A site built largely from loops, with greasy and polar groups side by side, poses a double problem. A binder has to cover the exposed aliphatic chains and aromatic rings, yet any hydroxyl, amide or backbone group that it cuts off from water needs a new hydrogen-bond partner. Such a site was the subject here, on a phytocyanin domain-containing protein from Petrosaviidae.

The target sequence, possibly a single domain of the protein, was: MQPTVSSWRSSRSSLIISSLQVLVIFMKMVSSQSHNHLVGGSIWSIPVSNDFYITWSSNQSFFVGDNLVFRFDTGLYDVKQVSRREFENCSAENAFRTFEIGPATVSLIEEGMHYFICSFGNYCFLGLKVSVQVQRKPSR

The starting design was a 68-residue minibinder: SIKARVKYLLKMAKEVGSKRIKNLIKQIASLHEEGKQSDEQTIEQLKRILKKLKEKKAKKAAGEDDDD

A model of the two together, with the target as the first chain:
Amino acid sequence: MQPTVSSWRSSRSSLIISSLQVLVIFMKMVSSQSHNHLVGGSIWSIPVSNDFYITWSSNQSFFVGDNLVFRFDTGLYDVKQVSRREFENCSAENAFRTFEIGPATVSLIEEGMHYFICSFGNYCFLGLKVSVQVQRKPSR
Amino acid sequence: SIKARVKYLLKMAKEVGSKRIKNLIKQIASLHEEGKQSDEQTIEQLKRILKKLKEKKAKKAAGEDDDD
Repeated sequence: MQPTVSSWRSSRSSLIISSLQVLVIFMKMVSSQSHNHLVGGSIWSIPVSNDFYITWSSNQSFFVGDNLVFRFDTGLYDVKQVSRREFENCSAENAFRTFEIGPATVSLIEEGMHYFICSFGNYCFLGLKVSVQVQRKPSR
Repeated sequence: SIKARVKYLLKMAKEVGSKRIKNLIKQIASLHEEGKQSDEQTIEQLKRILKKLKEKKAKKAAGEDDDD
């Protein structure tokens, strides 16, 4: 049982090239894997120090295609994506997105700075907010 | 008083077995005692916790009900 010769000769040359192409595709797939970042490394909660989430974020690398995971009990916290100004003022009046059900998974689809606060009580002023700098993954 | 509210809520958190809510109550109490938030803000936060604890207590007594 043999394949047709004419199609098979072209396929044999393509198989050698395809093996190189498969290796390149596999390397691209491995390099394009996304990561889930558990915000704060634990639950989304009022931090002990005001700079806890700022410090946590500065020690991470965020890339387009990654996700942020905010772990919290529904009804006790929220997550609102806000402008830089609203992040600084702890205002969520014009939030772009609101996540009221925990856990919340947020896809990072654009490069640049993204800002998130908890809108409950005085929690944002107490440091329950995080900013992330999202980068494009380096090519390999 | 805020101290009395905190003690009551800590008892409820123990009854429902929620370590996370217990820790939140302690954090709010500590922030209030340090003068980092007002009585009004503290009471509002404790009311949200009370509502959540009542919900958890009712679900525990009735078994796990996933209807919404």

All structures and binding outcomes described here were computed, not measured.

In the starting model, the binder's second helix laid I21, L24 and L31 against a surface formed by target I46, L76, Y77 and L126. From its third helix, Q41, Q45, R48 and K52 met target N122, Y123, F120 and L76, respectively. Each candidate was made from the best design so far, the incumbent, and compared with it.

## Candidate 1: Q27M

According to the structural model, Q27M left binding to the target essentially unaffected. On the binder's second helix, Q27 had made a hydrogen bond to the backbone of target I46, whereas methionine only grazed that residue. Trading the amide for a flexible, nonpolar chain brought no evident benefit, and the starting design remained the incumbent.

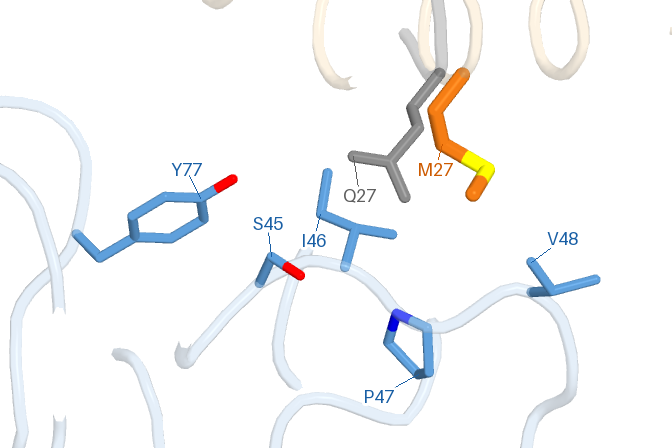
Q27M, with the old side chain in gray, the new one in orange, and target S45, I46, P47, V48 and Y77 in blue. The close-ups each come from a single predicted structure, whose polar contacts are dashed; some don't hold up in repeat predictions, and the text doesn't count them.

## Candidate 2: Q41R

Next to the incumbent, the Q41R variant was predicted to bind the target worse. Q41, on the binder's third helix, had rested against target N122. The variant could not be placed reliably on the target, so its contacts were unknown. A longer, charged side chain may have suited the neighboring amide less well. Glutamine stayed.

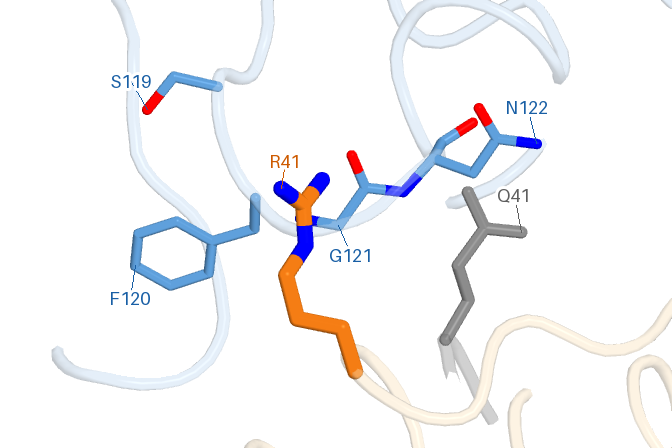
Q41R, laid onto the earlier design's pose, near target S119, F120, G121 and N122.

## Candidate 3: R48L

The R48L variant was a weaker predicted binder than the incumbent. R48, on the binder's third helix, had lain against the ring of target F120. Leucine might seem a natural partner for phenylalanine, but no dependable binding arrangement emerged. Its short, branched chain was perhaps a poor substitute for arginine's reach or polar tip, and the change was dropped.

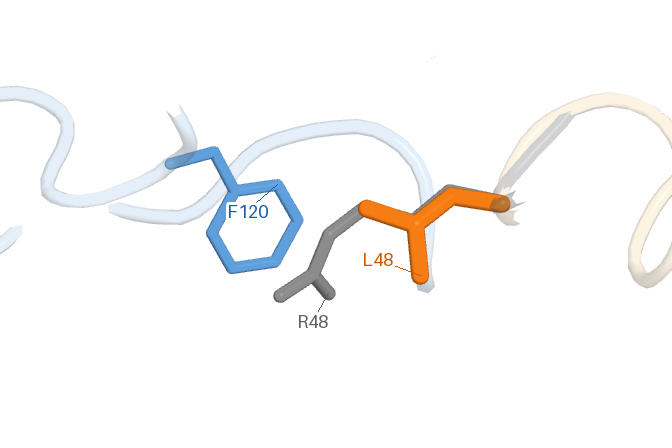
R48L, superimposed on the earlier design's pose, beside target F120.

## Candidate 4: N23L

In the model, N23L made no appreciable difference to binding. Neither asparagine nor leucine at this position on the binder's second helix kept in touch with the target. Elsewhere, binder K52 gained a contact with target D73, but no advantage came with it, and N23 was retained.

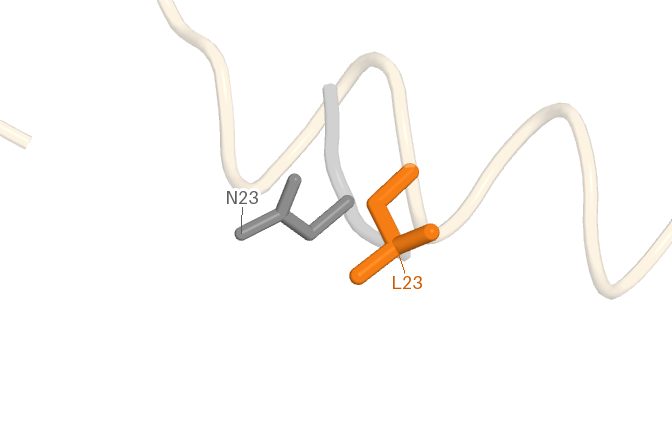
N23L, with no target residue close enough to be drawn.

## Candidate 5: L24H

Compared with the incumbent, the L24H variant bound the target better in the prediction. Leucine, on the binder's second helix, had offered only nonpolar contact to target L76 and Y77. Histidine nestled against target Y77 and Y123 and hydrogen-bonded to them. A polar ring can engage both the ring and the hydroxyl of a tyrosine, which plausibly contributed to the gain.

The effects reached further. Binder R20, previously close to the like charge of target R71, now formed a salt bridge with target D73 and leaned on target I43. Binder K52 also came against target D73. L24H was carried forward.

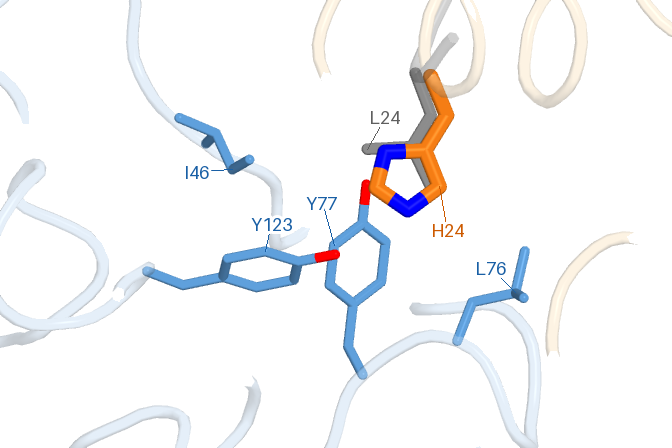
L24H among target I46, L76, Y77 and Y123.

## Candidate 6: Q27Y/L31M

The Q27Y/L31M variant was computed to be a far weaker binder than the new incumbent. On the binder's second helix, Q27 had bonded to the backbone of target I46, and L31 had touched target L126. The model found no trustworthy placement for the variant. A bulky ring replacing the amide was a possible cause, but the effects of the two changes could not be separated. Both were discarded.

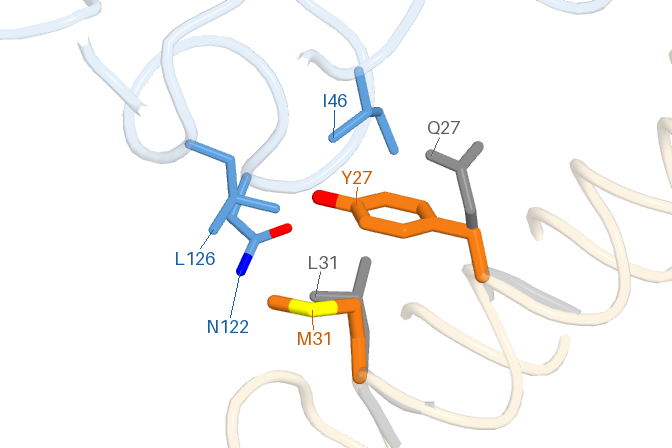
Q27Y/L31M, laid onto the earlier design's pose, near target I46, N122 and L126.

## Candidate 7: K3P

K3P left modelled binding about where it was. This position, on the binder's first helix, had no lasting target contact before or after. Proline usually disrupts a helix but is more easily accommodated in the first turn, which may be why it was tolerated. The incumbent kept its lysine.

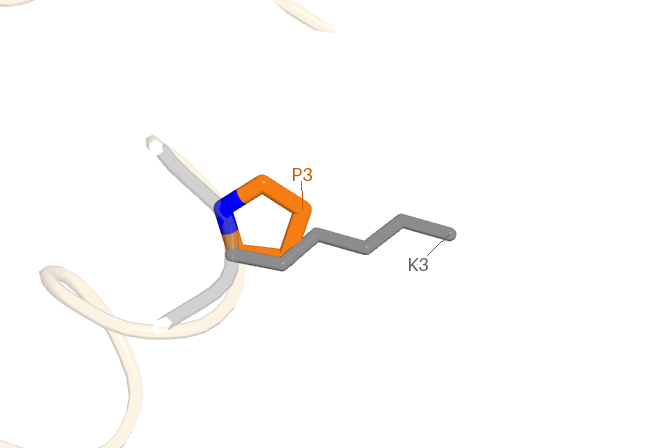
K3P, with no target residue near enough to appear.

## Candidate 8: R20M

Set beside the incumbent, the R20M variant was expected to bind worse. Binder R20 had combined contact with target I43 and a salt bridge to target D73. Methionine offers a long nonpolar chain but cannot pair with a carboxylate. Loss of the charge was therefore a likely cause, although the variant's position on the target was too uncertain to confirm it. Arginine stayed.

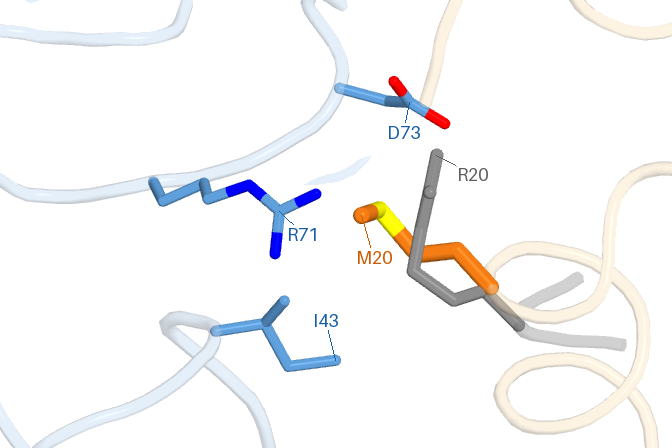
R20M with target I43, R71 and D73.

## Candidate 9: Q45Y

The Q45Y variant came out of the calculation as a weaker binder than the incumbent. Q45, on the binder's third helix, had sat against target Y123. Aromatic rings can pair favorably when space and angle allow, but this variant had no well-defined bound arrangement. The ring may have been too large for the position, and it was not kept.

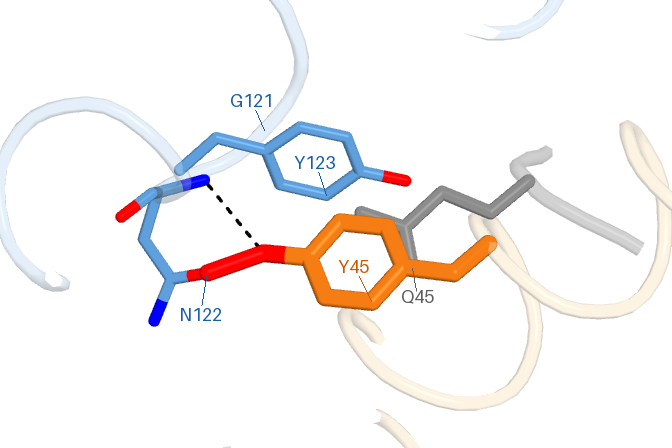
Q45Y beside target G121, N122 and Y123.

## Candidate 10: Q27W

According to the model, Q27W greatly decreased binding to the target. Binder Q27 had reached the backbone of target I46 with its slim amide, and with tryptophan there the complex could not be modelled with confidence. Taken with Q27Y/L31M, this single change suggested that large rings fitted poorly against that target loop. It was set aside.

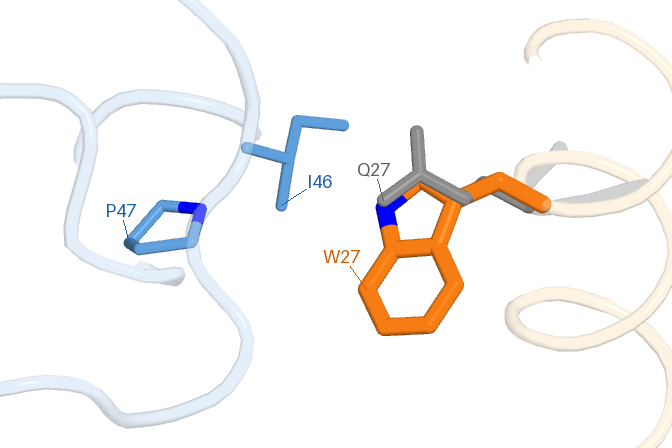
Q27W next to target I46 and P47.

## Candidate 11: K52Q

Relative to the incumbent, the K52Q variant was predicted to bind less well. On the binder's third helix, glutamine preserved lysine's hydrogen bond to the backbone of target T74 and its contact with target L76, but no longer touched target D73. A positive charge in the neighborhood of that acid may have been useful, since opposite charges attract even without touching. Lysine was retained.

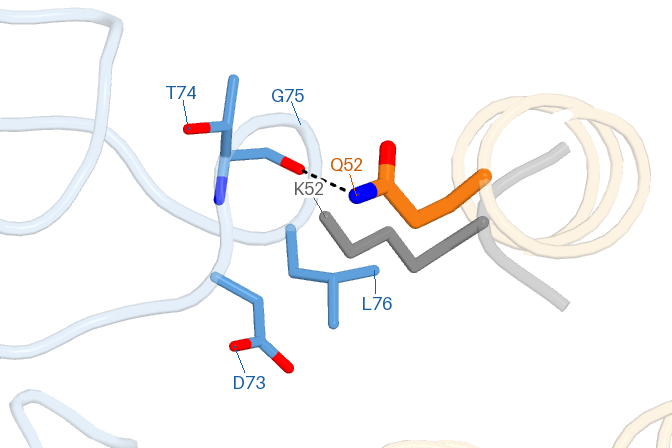
K52Q along target D73, T74, G75 and L76.

## Candidate 12: H24F/R48N

The H24F/R48N variant was much the same as the incumbent in predicted binding. Binder F24 lacked histidine's hydrogen bonds but pressed against target L76, Y77 and Y123. Binder N48 only skimmed target G75, L76 and F120, while binder Q45 picked up contact with that phenylalanine. The new packing may have offset what was lost, though neither change was tested alone. The incumbent stood.

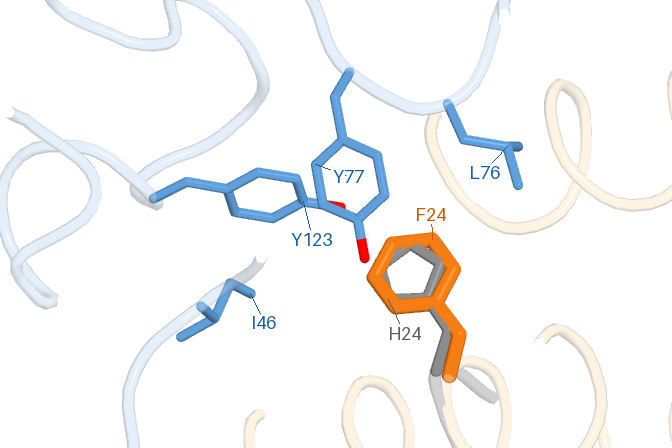
H24F among target I46, L76, Y77 and Y123.

## Candidate 13: Q27M

Made this time in the design carrying H24, Q27M decreased modelled binding. Methionine could not reproduce glutamine's hydrogen bond to the backbone of target I46, and the variant found no convincing seat on the target. The same change had been neutral in the starting design. The contacts did not explain the difference, but it showed that tolerance in one background need not carry over to another. Binder Q27 stayed.

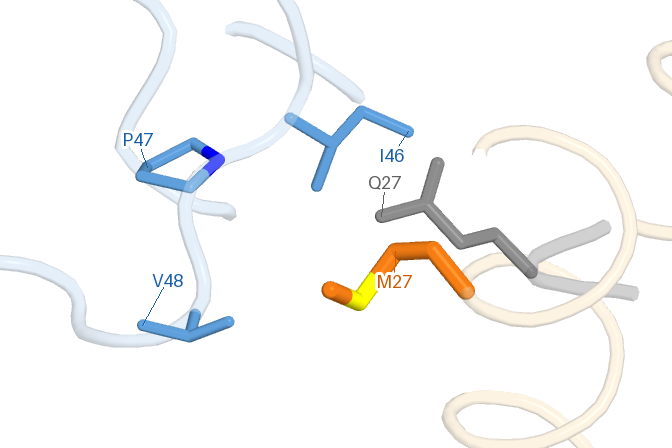
Q27M beside target I46, P47 and V48.

## Candidate 14: Q45W

Next to the incumbent, the Q45W variant was computed to bind far worse. Where binder Q45 had fitted against target Y123, tryptophan left the binding geometry unresolved. The penalty had grown from tyrosine to the still larger tryptophan, consistent with limited room at this position. The change was rejected.

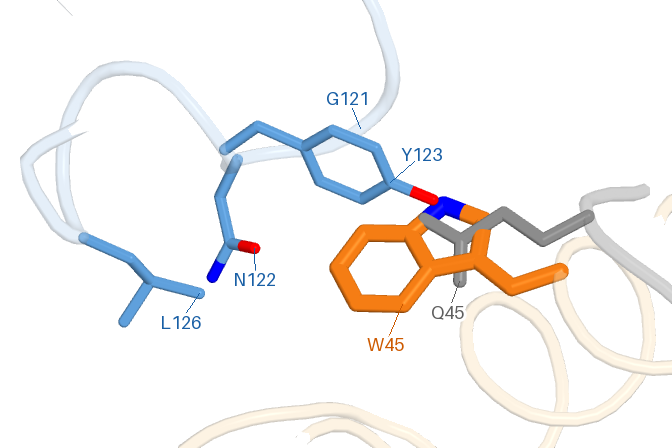
Q45W with target G121, N122, Y123 and L126.

## Candidate 15: Q37S

The Q37S variant was a stronger predicted binder than the incumbent. In the loop between the binder's second and third helices, glutamine had simply rested on target N122, whereas serine hydrogen-bonded to it. Either the new bond or the smaller side chain could have helped the loop settle there. Binder K52 lost its contact with target D73, so that direct touch was apparently dispensable. Q37S joined L24H in the incumbent.

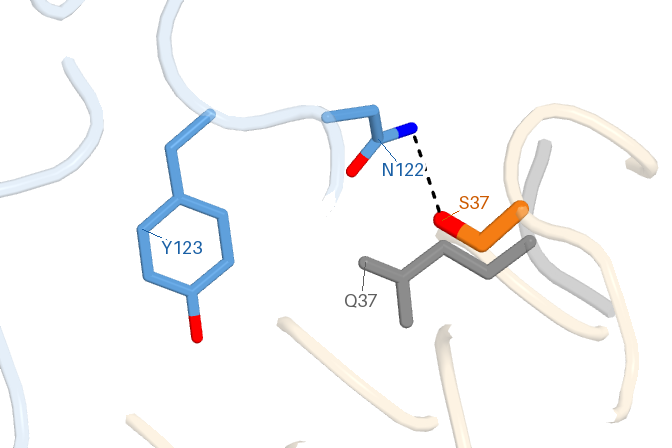
Q37S near target N122 and Y123.

## Candidate 16: S38T

According to the structural model, S38T increased binding to the target. Neither serine nor threonine at this binder loop position made a persistent target contact, so the contacts offered no explanation. Threonine's branched side chain restricts backbone motion and might have steadied the loop, but that was conjecture. The change was carried forward.

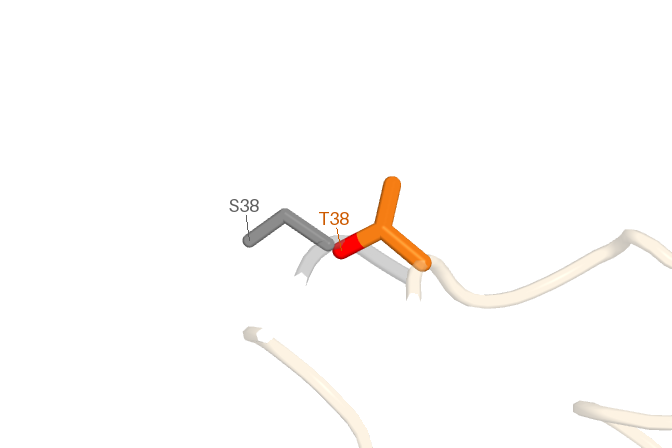
S38T, with no target residue within drawing range.

## Candidate 17: Q45D/D65E

Compared with the incumbent, the Q45D/D65E variant was expected to bind better. Binder Q45 had by then been hydrogen-bonding to target N122 while lying against target Y123. Aspartate kept the tyrosine contact and bonded to that residue instead, a natural pairing because a carboxylate readily accepts a hydrogen bond from a phenolic hydroxyl.

Position 65, in the binder's tail, had no stable target contact with either acid. That made Q45D the more plausible contributor, although the pair could not establish it. Both changes entered the incumbent.

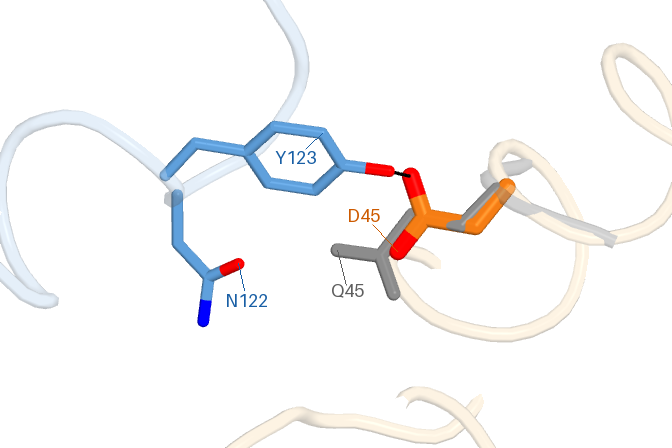
Q45D beside target N122 and Y123.

## Candidate 18: S37A

The S37A variant was practically no different from the incumbent in computed binding. Alanine gave up serine's hydrogen bond to target N122 and made only glancing contact there. Since removing the hydroxyl cost so little, the earlier gain at this binder position probably owed more to small size than to the bond. Serine was kept.

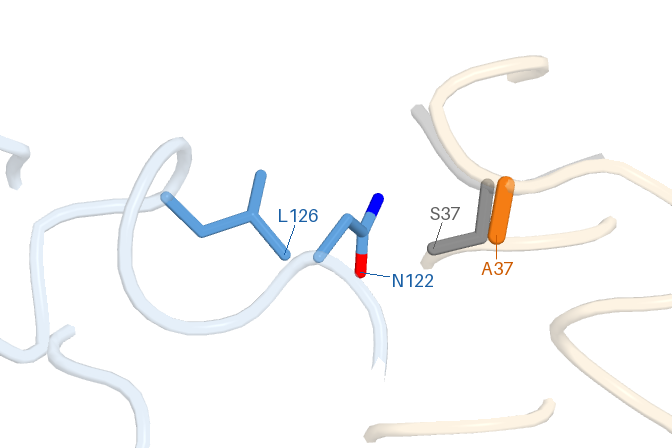
S37A near target N122 and L126.

## Candidate 19: D45M

In the model, D45M decreased binding to the target. Methionine still lay against target Y123, but the hydrogen bond was gone, and binder I28 lost its own contact with that ring. With binder E65 unchanged, this comparison isolated position 45. It suggested that a short hydrogen-bond acceptor served the tyrosine better than a longer nonpolar chain, and aspartate stayed.

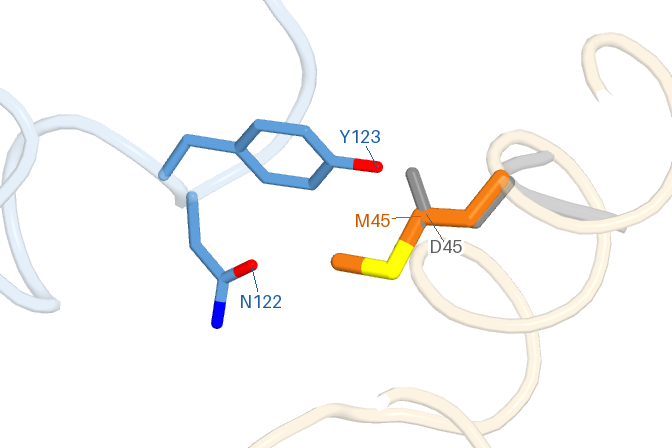
D45M with target N122 and Y123.

## The final design and what the target favored

The best design was candidate 17, which carried L24H/Q37S/S38T/Q45D/D65E. It was predicted to bind far better than the starting design, and its interface was modelled with confidence.

Its sequence was: SIKARVKYLLKMAKEVGSKRIKNHIKQIASLHEEGKSTDEQTIEDLKRILKKLKEKKAKKAAGEEDDD

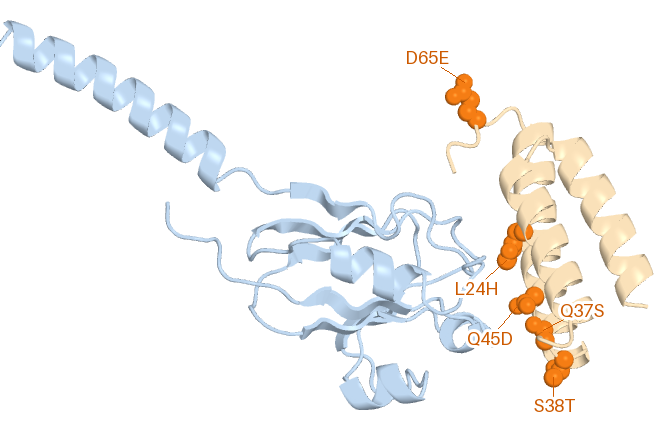
The whole final complex, with the target in pale blue, the binder in pale orange and the side chains that differ from the start as orange spheres.

The predictions favored a binder that met the target's tyrosines with both packing and polar partners. Binder H24 lay against target Y77 and Y123 and bonded to the former, while binder D45 bonded to the latter. Position 24 appeared to suit a ring, since phenylalanine also served when paired with R48N, and position 45 did best with a short acid. Around this center, binder I21, I28 and L31 supplied nonpolar cover for target L76, Y123, I46 and L126.

Along the target's loops, the models preferred binder Q27 for the backbone of target I46 and binder K52 for the backbone of target T74. They favored arginine at binder position 20, paired with target D73, and arginine over leucine at position 48, against target F120. Target N122 drew hydrogen bonds from binder Q41, S37 and the backbone of K36. In that binder loop, a small residue at 37 and threonine at 38 were preferred.

The changes to avoid, by these predictions, were large aromatic rings at binder positions 27 and 45, arginine at 41, and loss of the positive side chains at 20 and 52. Although the site displayed plenty of nonpolar surface, replacing a polar contact residue with leucine or methionine never improved predicted binding and usually weakened it.